# Refitting a nanobody to a LytTR family regulator

The target was a LytTR family transcriptional regulator from Chitinophagaceae, possibly a single domain of it: MDQQEWKACAFPHPEKYKRRFLIRINEKLIPIGVEDIAYFFVDNNITFIRTTDDKRYVLEHSLTELQSLLDPAQFFRINRAHLICFNAITGITVHHSGRLRLTLVPPFREEVFVSRDKVPDFKRWIGG

The binder was a nanobody, which began as: EVQLVESGGGQVETGGSLRLSCQASGSGPNSYNMAWFRQRPGKEREFVATINKDGTSTTYGSSVKGRFTISRDNAKSTVYLQMNSLKPEDTAVYYCYAWRYRGNSWGQGTQVTVSS

Modelled complex:
């Protein structure tokens, strides 16, 4: 019985998840480390990275693709338009619509909600 | 883990200035992005300003932009909020927040009161 067999029973390790994205702007290539990403969002069918230092970059991936590439302990899909890093969440408020309103850092220009259908899984994700 | 202690709060007249400090201690305090939030009476906590770990990028809330300046001195592991042209609506408890990919911490808050 070799080491390979017992490792196959463990949850995925971080090395199986994407560690950085390579962004092309004109002739420059900019590597963006996952640890520098606060959240991803979609605007007009374009996926953006929002970094911890409040930069925005366009990404070719859909949020659905990103969910499969990123560590689910660190990123959660809160609605169709946002995939959020845990530590970017700075406040959670119950909204009378049955949704949860999130405060993010860096702040998003509009109110950010966990959709009603995602609320039970979100609560499990943040509370364990 | 990092621990945060705010100071510099107090009472000041409208139009006055205050400087808040946030001392970070513990494991790797300079590796965190830092932010200030505030909670005004009867309101939810709101974003004030953020500064990245090496101090090269800052962002401000719209209600404070042009009046407040966030800065950091990593030699002292301290983040500052210079608040100028203070208004009664700036009255709040101000909180320091540290965060990175794996880890976050809140300070205890410091009261700022701006009298008319």
């Amino acid at each position: 019985m070799d080491q390979q067999e017992w490792k196959a029973c463990a949850f995925p390790h971080p090395e199986k998840y994407k560690r950085r994205f390579l962004i092309r702007i004109n002739e420059k290539l900019i590597p963006i480390g996952v640890e520098d990403i606060a959240y991803f969002f979609v605007d007009n069918n374009i996926t953006f990275i929002r970094t911890t230092d409040d930069k925005r970059y366009v990404l070719e991936h859909s949020l659905t693709e990103l969910q499969s590439l990123l560590d689910p302990a660190q990123f959660f899909r809160i609605n169709r338009a946002h995939l959020i890093c845990f530590n970017a969440i700075t406040g959670i408020t119950v909204h009378h619509s049955g949704r949860l309103r999130l405060t993010l850092v860096p702040p998003f220009r509009e109110e950010v909600f966990v959709s009603r259908d995602k609320v039970p899984d979100f609560k499990r994700w943040i509370g364990g | 883990e990092v621990q945060l202690v705010e100071s510099g709060g107090g009472q000041v007249e409208t139009g006055g200035s205050l400087r808040l400090s946030c001392q970070a201690s513990g494991s790797g305090p300079n590796s965190y992005n830092m932010a200030w939030f505030r909670q005004r009476p009867g309101k939810e906590r709101e974003f004030v300003a953020t500064i990245n770990k090496d101090g090269t990028s800052t962002t401000y809330g719209s209600s404070v932009k042009g009046r407040f300046t966030i800065s950091r001195d990593n030699a002292k592991s301290t983040v500052y909020l210079q608040m100028n042209s203070l208004k009664p609506e700036d009255t709040a408890v101000y909180y320091c927040y540290a965060w990175r990919y794996r880890g976050n911490s809140w300070g205890q808050g410091t009261q700022v009161t701006v009298s008319s």

Let's start with the site. The nanobody's CDR2 faced the target's acidic D36, D53 and D54. CDR3 made hydrogen bonds around the target's helical N87 and reached a patch including V34 and F75, while framework aromatics rested against target T90 and P107.

All structures and binding effects here were computed, not measured in a laboratory. Both chains are numbered sequentially, with no antibody scheme. Every mutation was in the binder, and each mutant was built on and compared with the best design so far, the current lead.

## N52->D + Y97->A + Y101->I

Predicted affinity decreased, and no reliable pose emerged. Binder N52 had rested against target D53, where aspartate could bring charge repulsion. Alanine could not reproduce Y97's hydrogen bond to the target's N87 backbone, and isoleucine reshaped the side chain facing V34 and F75. With three mutations together, we can't assign blame.

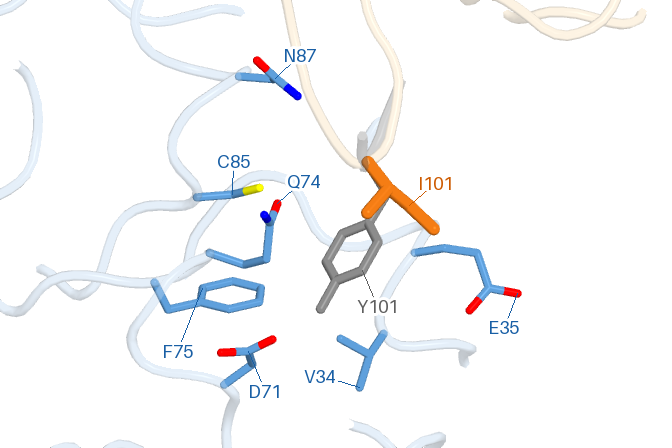
Y101->I laid onto the earlier pose near target V34, F75 and N87, with the old side chain gray, the new one orange and target residues blue, as in all close-ups. Here and below, any dashes link polar atoms that lie close in one sampled model; only those that persist from model to model count as bonds in the text.

## R102->H

This mutant came out behind in the prediction. In CDR3, R102 had formed a salt bridge with target D71 and leaned against Q74. Histidine is shorter and mostly neutral, so it probably couldn't replace that pairing, though the pose was too uncertain to tell.

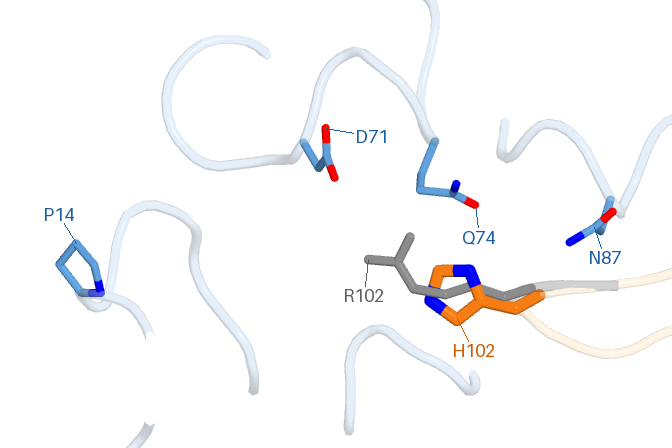
R102->H beside target D71 and Q74.

## N33->H + T59->A

Predicted affinity was lower, with no convincing placement on the target. N33 in CDR1 had only grazed target T52, while T59 in CDR2 had hydrogen-bonded to target D54. Alanine lacks that hydroxyl, a plausible cost, but the larger histidine may also have mattered.

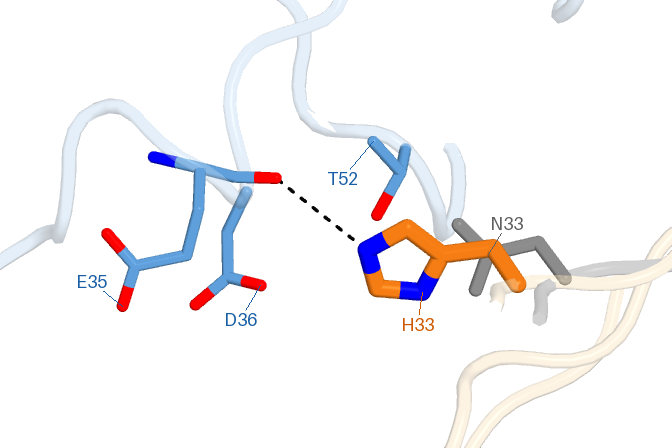
N33->H near target E35, D36 and T52.

## R100->N + Y101->F

The pair was predicted to be damaging. Both CDR3 residues had hydrogen-bonded to target N87 through their backbones, which new side chains could in principle preserve. Yet the mutant had no dependable pose. It had given up a positive charge and a hydroxyl, and either might have counted.

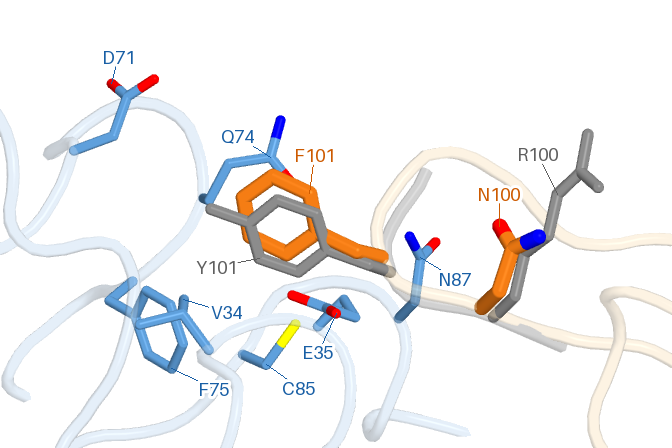
Y101->F and R100->N with target V34, E35, F75 and N87.

## N33->Y + Y101->T

Predicted affinity fell, leaving the binding position unresolved. Tyrosine added bulk where N33 had just reached target T52. Threonine offered much less nonpolar surface than Y101 had laid against target V34, F75 and C85. Either could explain the result, and the starting design remained the current lead.

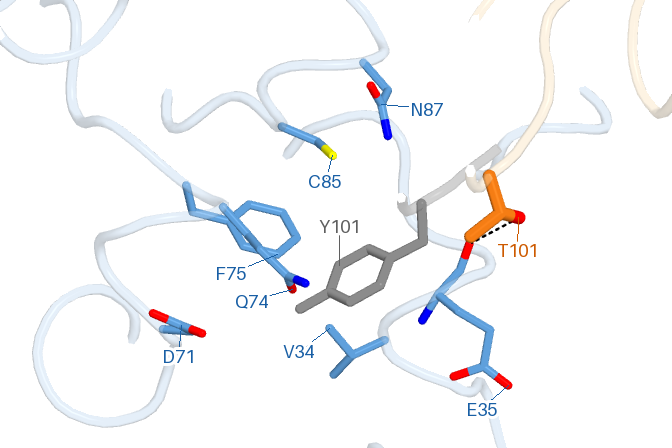
Y101->T facing target V34, F75 and C85.

## K53->R

Predicted affinity increased, and this mutant became the current lead. In CDR2, lysine had formed a salt bridge with target D36, and arginine kept it. Elsewhere, binder W99 gained contact with target A38. Arginine's broad, flat guanidinium group can offer a carboxylate several hydrogen bonds, which may have seated the loop better.

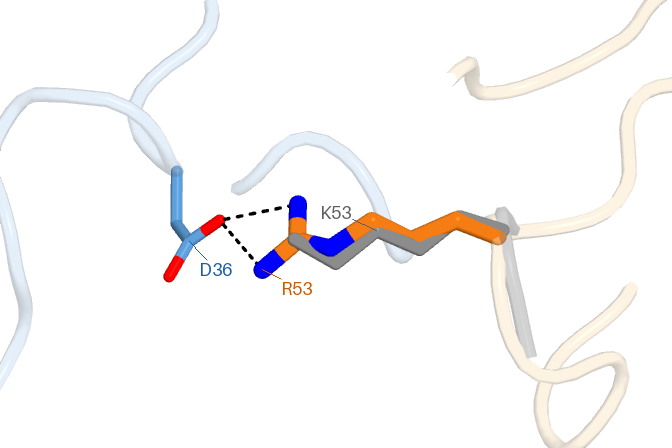
K53->R beside target D36.

## R53->K + Y101->L

Predicted affinity fell sharply, and no trustworthy pose remained. Lysine undid the previous gain opposite target D36, so this was simply the starting design with leucine at 101. Since that design had a defined pose, leucine seems to have fitted the target's V34 and F75 patch poorly, despite being hydrophobic. The current lead kept R53.

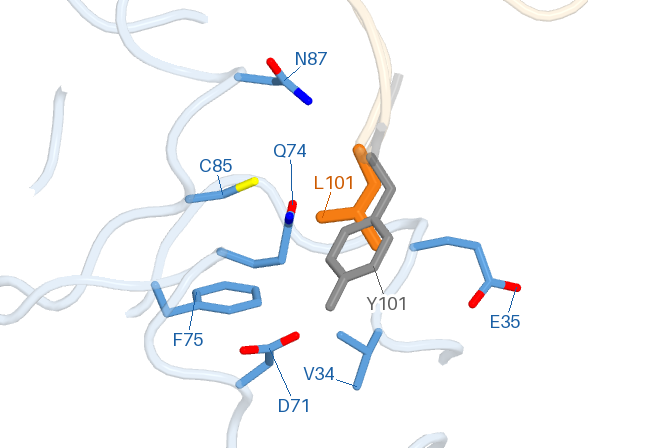
Y101->L near target V34, Q74 and F75.

## S57->G + T59->K

This CDR2 mutant came out ahead in the prediction and took over as the current lead. Glycine gave up S57's hydrogen bond to the target's D53 backbone and only brushed that residue. Lysine turned T59's hydrogen bond with target D54 into a salt bridge and also reached P107. Binder N33 settled against target T52, and binder N52 gained a hydrogen bond to it.

Lysine suits this spot, with a charged tip for the acid and a hydrocarbon stem for the proline. Still, it wasn't tested apart from the glycine.

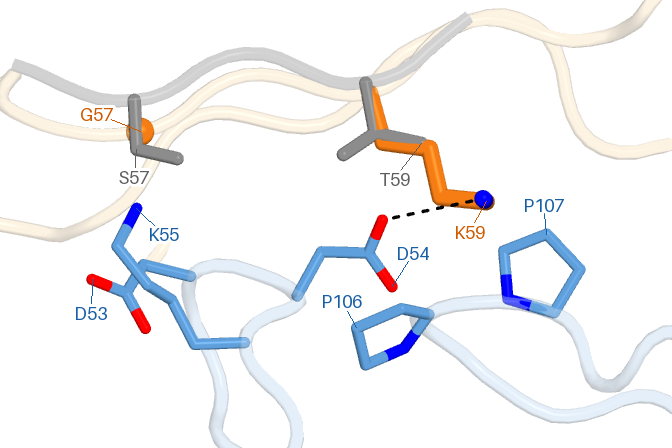
T59->K and S57->G with target D53, D54 and P107.

## Y97->R + Y101->P + N104->P

Predicted affinity was far lower, and the complex was poorly defined. All three CDR3 residues had hydrogen-bonded to target N87. Proline restricts the backbone and has no amide hydrogen to donate, so two of them may have distorted the loop. Arginine also replaced the ring that had covered target T90.

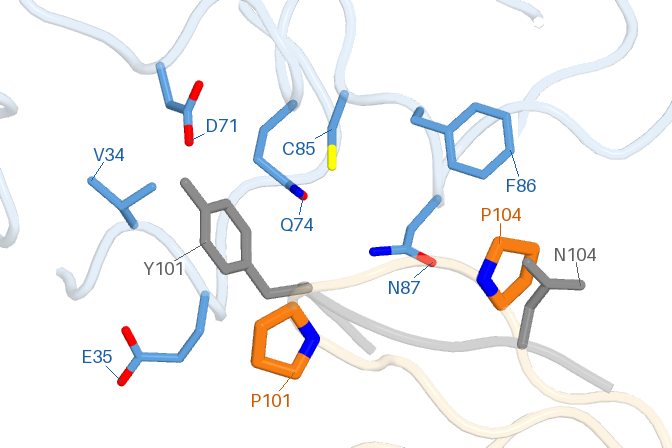
Y101->P and N104->P near target V34, Q74 and N87.

## D54->K + Y101->I

Predicted affinity rose greatly, making this the current lead. Binder D54 had made no steady contact, and lysine only skimmed target D36. Isoleucine kept tyrosine's contacts with target V34, E35, Q74 and F75, along with the backbone hydrogen bond to N87. Hydrogen bonds from binder E44 to target T93 and from binder N52 to target T52 disappeared.

These contacts don't explain so large a gain. Reversing a negative charge near an acidic surface could have helped from a distance, and isoleucine may have fitted better, but we can't separate the two. Notice that Y101->I was also in the first mutant, whose loss evidently depended on the accompanying residues.

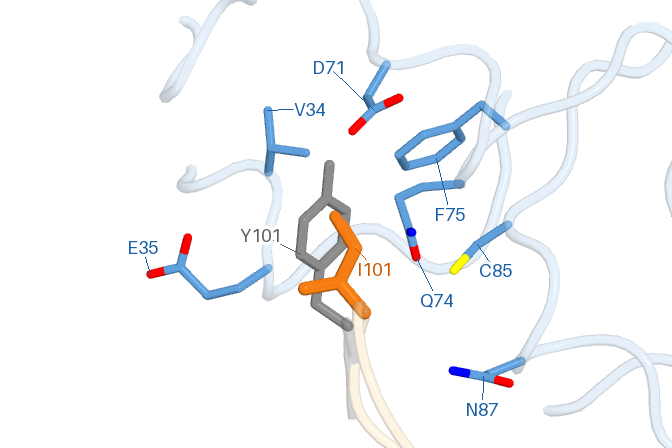
Y101->I against target V34, E35, Q74 and F75.

## S31->L + G103->S + N104->G

Predicted affinity was higher, and all three mutations were carried forward. Position 31 in CDR1 had no lasting target contact before or after. Serine kept G103's backbone hydrogen bond to target N87, while glycine lost N104's hydrogen bond and scarcely reached N87.

Farther off, binder K54 gained a salt bridge with target D36, and binder T56 a hydrogen bond with target D53. R102 lost its salt bridge with target D71, so that pairing was dispensable in this setting. Perhaps a reshaped CDR3 let CDR2 sit closer.

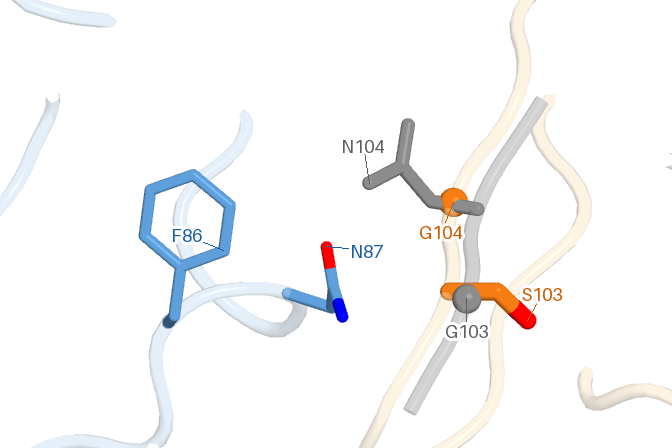
N104->G and G103->S beside target F86 and N87.

## T50->R + I101->Y

The combination was predicted to be severely damaging, and no clear pose was found. T50 in CDR2 had sat against target V105, a nonpolar neighbor unlikely to welcome a long, charged arginine. Tyrosine had fitted at 101 in earlier leads, which casts suspicion on the arginine, although losing isoleucine may also have cost something.

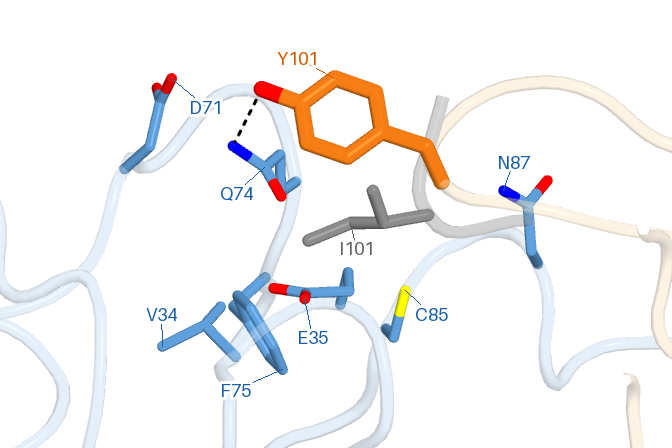
I101->Y near target V34, Q74 and F75.

## T56->K + Y97->L

Predicted affinity decreased steeply, without a settled pose. T56 had hydrogen-bonded to target D53, and lysine, though opposite in charge to that acid, may have been too long. Y97 had covered target T90 and V105 while hydrogen-bonding to the N87 backbone. Leucine could supply nonpolar surface, but no hydroxyl.

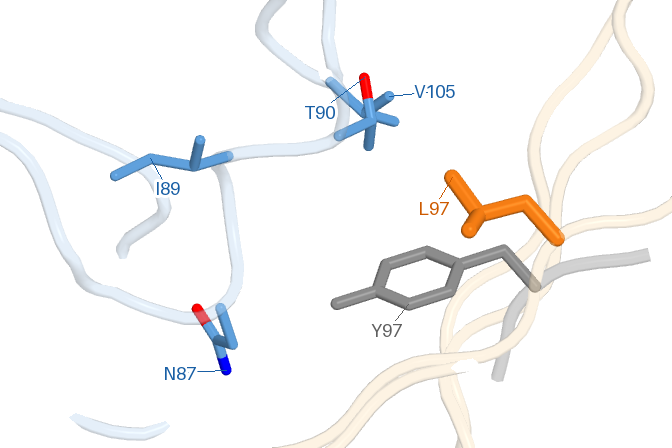
Y97->L with target N87, T90 and V105.

## N52->M + R53->K + G104->A

This mutant came out far behind in the prediction, and its placement was uncertain. By now binder R53 formed salt bridges with both E35 and D36 of the target, which lysine might struggle to span. Methionine put a nonpolar chain where N52 had met target T52 and D53. Alanine could have restricted CDR3 beside target N87.

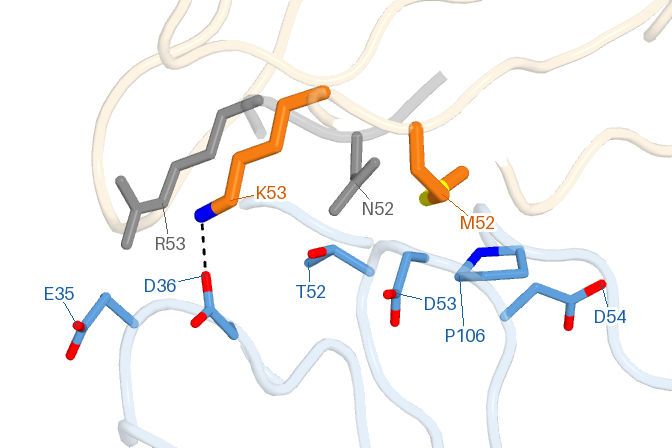
N52->M and R53->K near target E35, D36, T52 and D53.

## T50->F + I101->N + S103->N

Predicted affinity was much lower, and the pose could not be trusted. Phenylalanine may have crowded target V105, where threonine had fitted. Asparagine at 101 offered a polar amide to the target's nonpolar V34 and F75. At 103 it enlarged a residue whose backbone had bonded to target N87. None was tested alone.

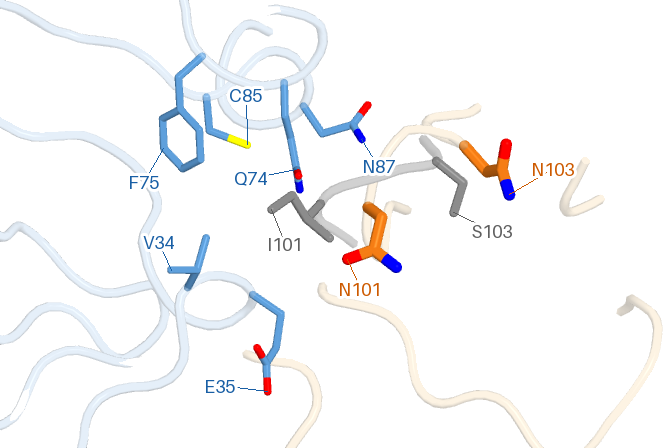
I101->N and S103->N with target V34, F75 and N87.

## G57->D + G104->R

Predicted affinity fell heavily, with no credible pose. Both glycines had lain at the edge of contact, 57 by target D53 and 104 by target N87. Aspartate risked repulsion from D53, and arginine added considerable bulk near N87. Serine and asparagine had fitted here earlier, so charge or size seems a likelier cause than a strict need for glycine.

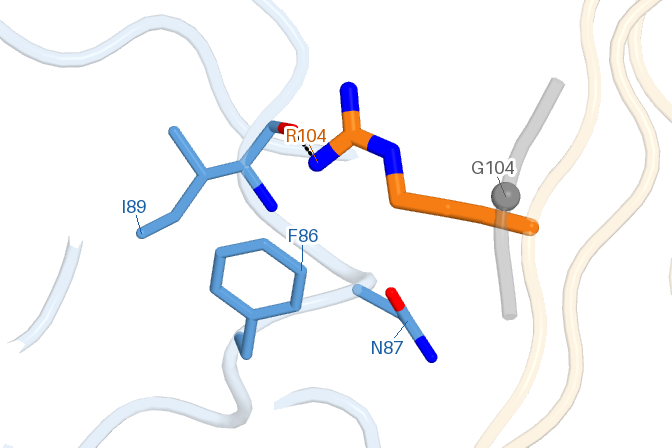
G104->R beside target F86, N87 and I89.

## What this target wants

The best design overall carried S31->L + K53->R + D54->K + S57->G + T59->K + Y101->I + G103->S + N104->G. Its predicted affinity was far higher than at the start, and its interface was modelled with confidence.

Its sequence was: EVQLVESGGGQVETGGSLRLSCQASGSGPNLYNMAWFRQRPGKEREFVATINRKGTGTKYGSSVKGRFTISRDNAKSTVYLQMNSLKPEDTAVYYCYAWRIRSGSWGQGTQVTVSS

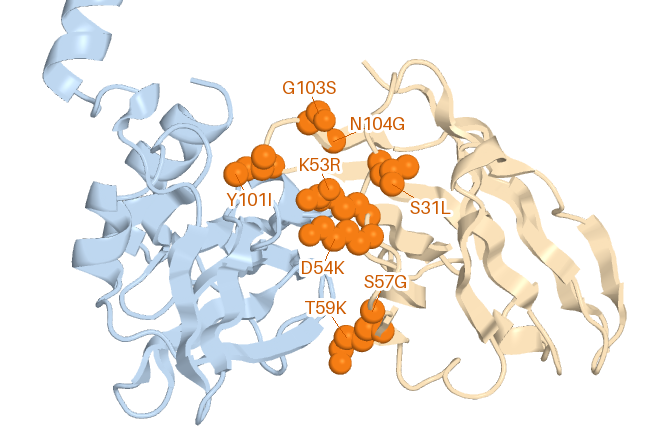
The final complex, with the target pale blue, the binder pale orange and side chains that differ from the start as orange spheres.

So what should we take away? The predictions favored a positively charged CDR2 against the target's acids: R53 for E35 and D36, K54 for D36, and K59 for target D54. Of these, only arginine at 53 was isolated as a gain. Modest, uncharged residues completed that face, with binder T50 against target V105, N52 against T52, and T56 bonded to D53.

In CDR3, they favored a backbone able to hydrogen-bond to target N87 from positions 100, 101 and 103. Binder Y97 supplied a ring and a hydroxyl, W99 a broad surface against target A38, A88 and V105, and I101 a branched hydrophobe against V34 and F75. The framework was never varied, but its F37, F47 and W106 covered target T90 and P107, and its E44 paired with target R101.

What to avoid is less certain, because most losses involved several mutations. The predictions argued against acids near target D53, bulk at binder positions 50 and 104, prolines in CDR3, histidine at 102, replacing Y97, and leucine or small polar residues at 101. Whether any of these designs really binds remains unknown.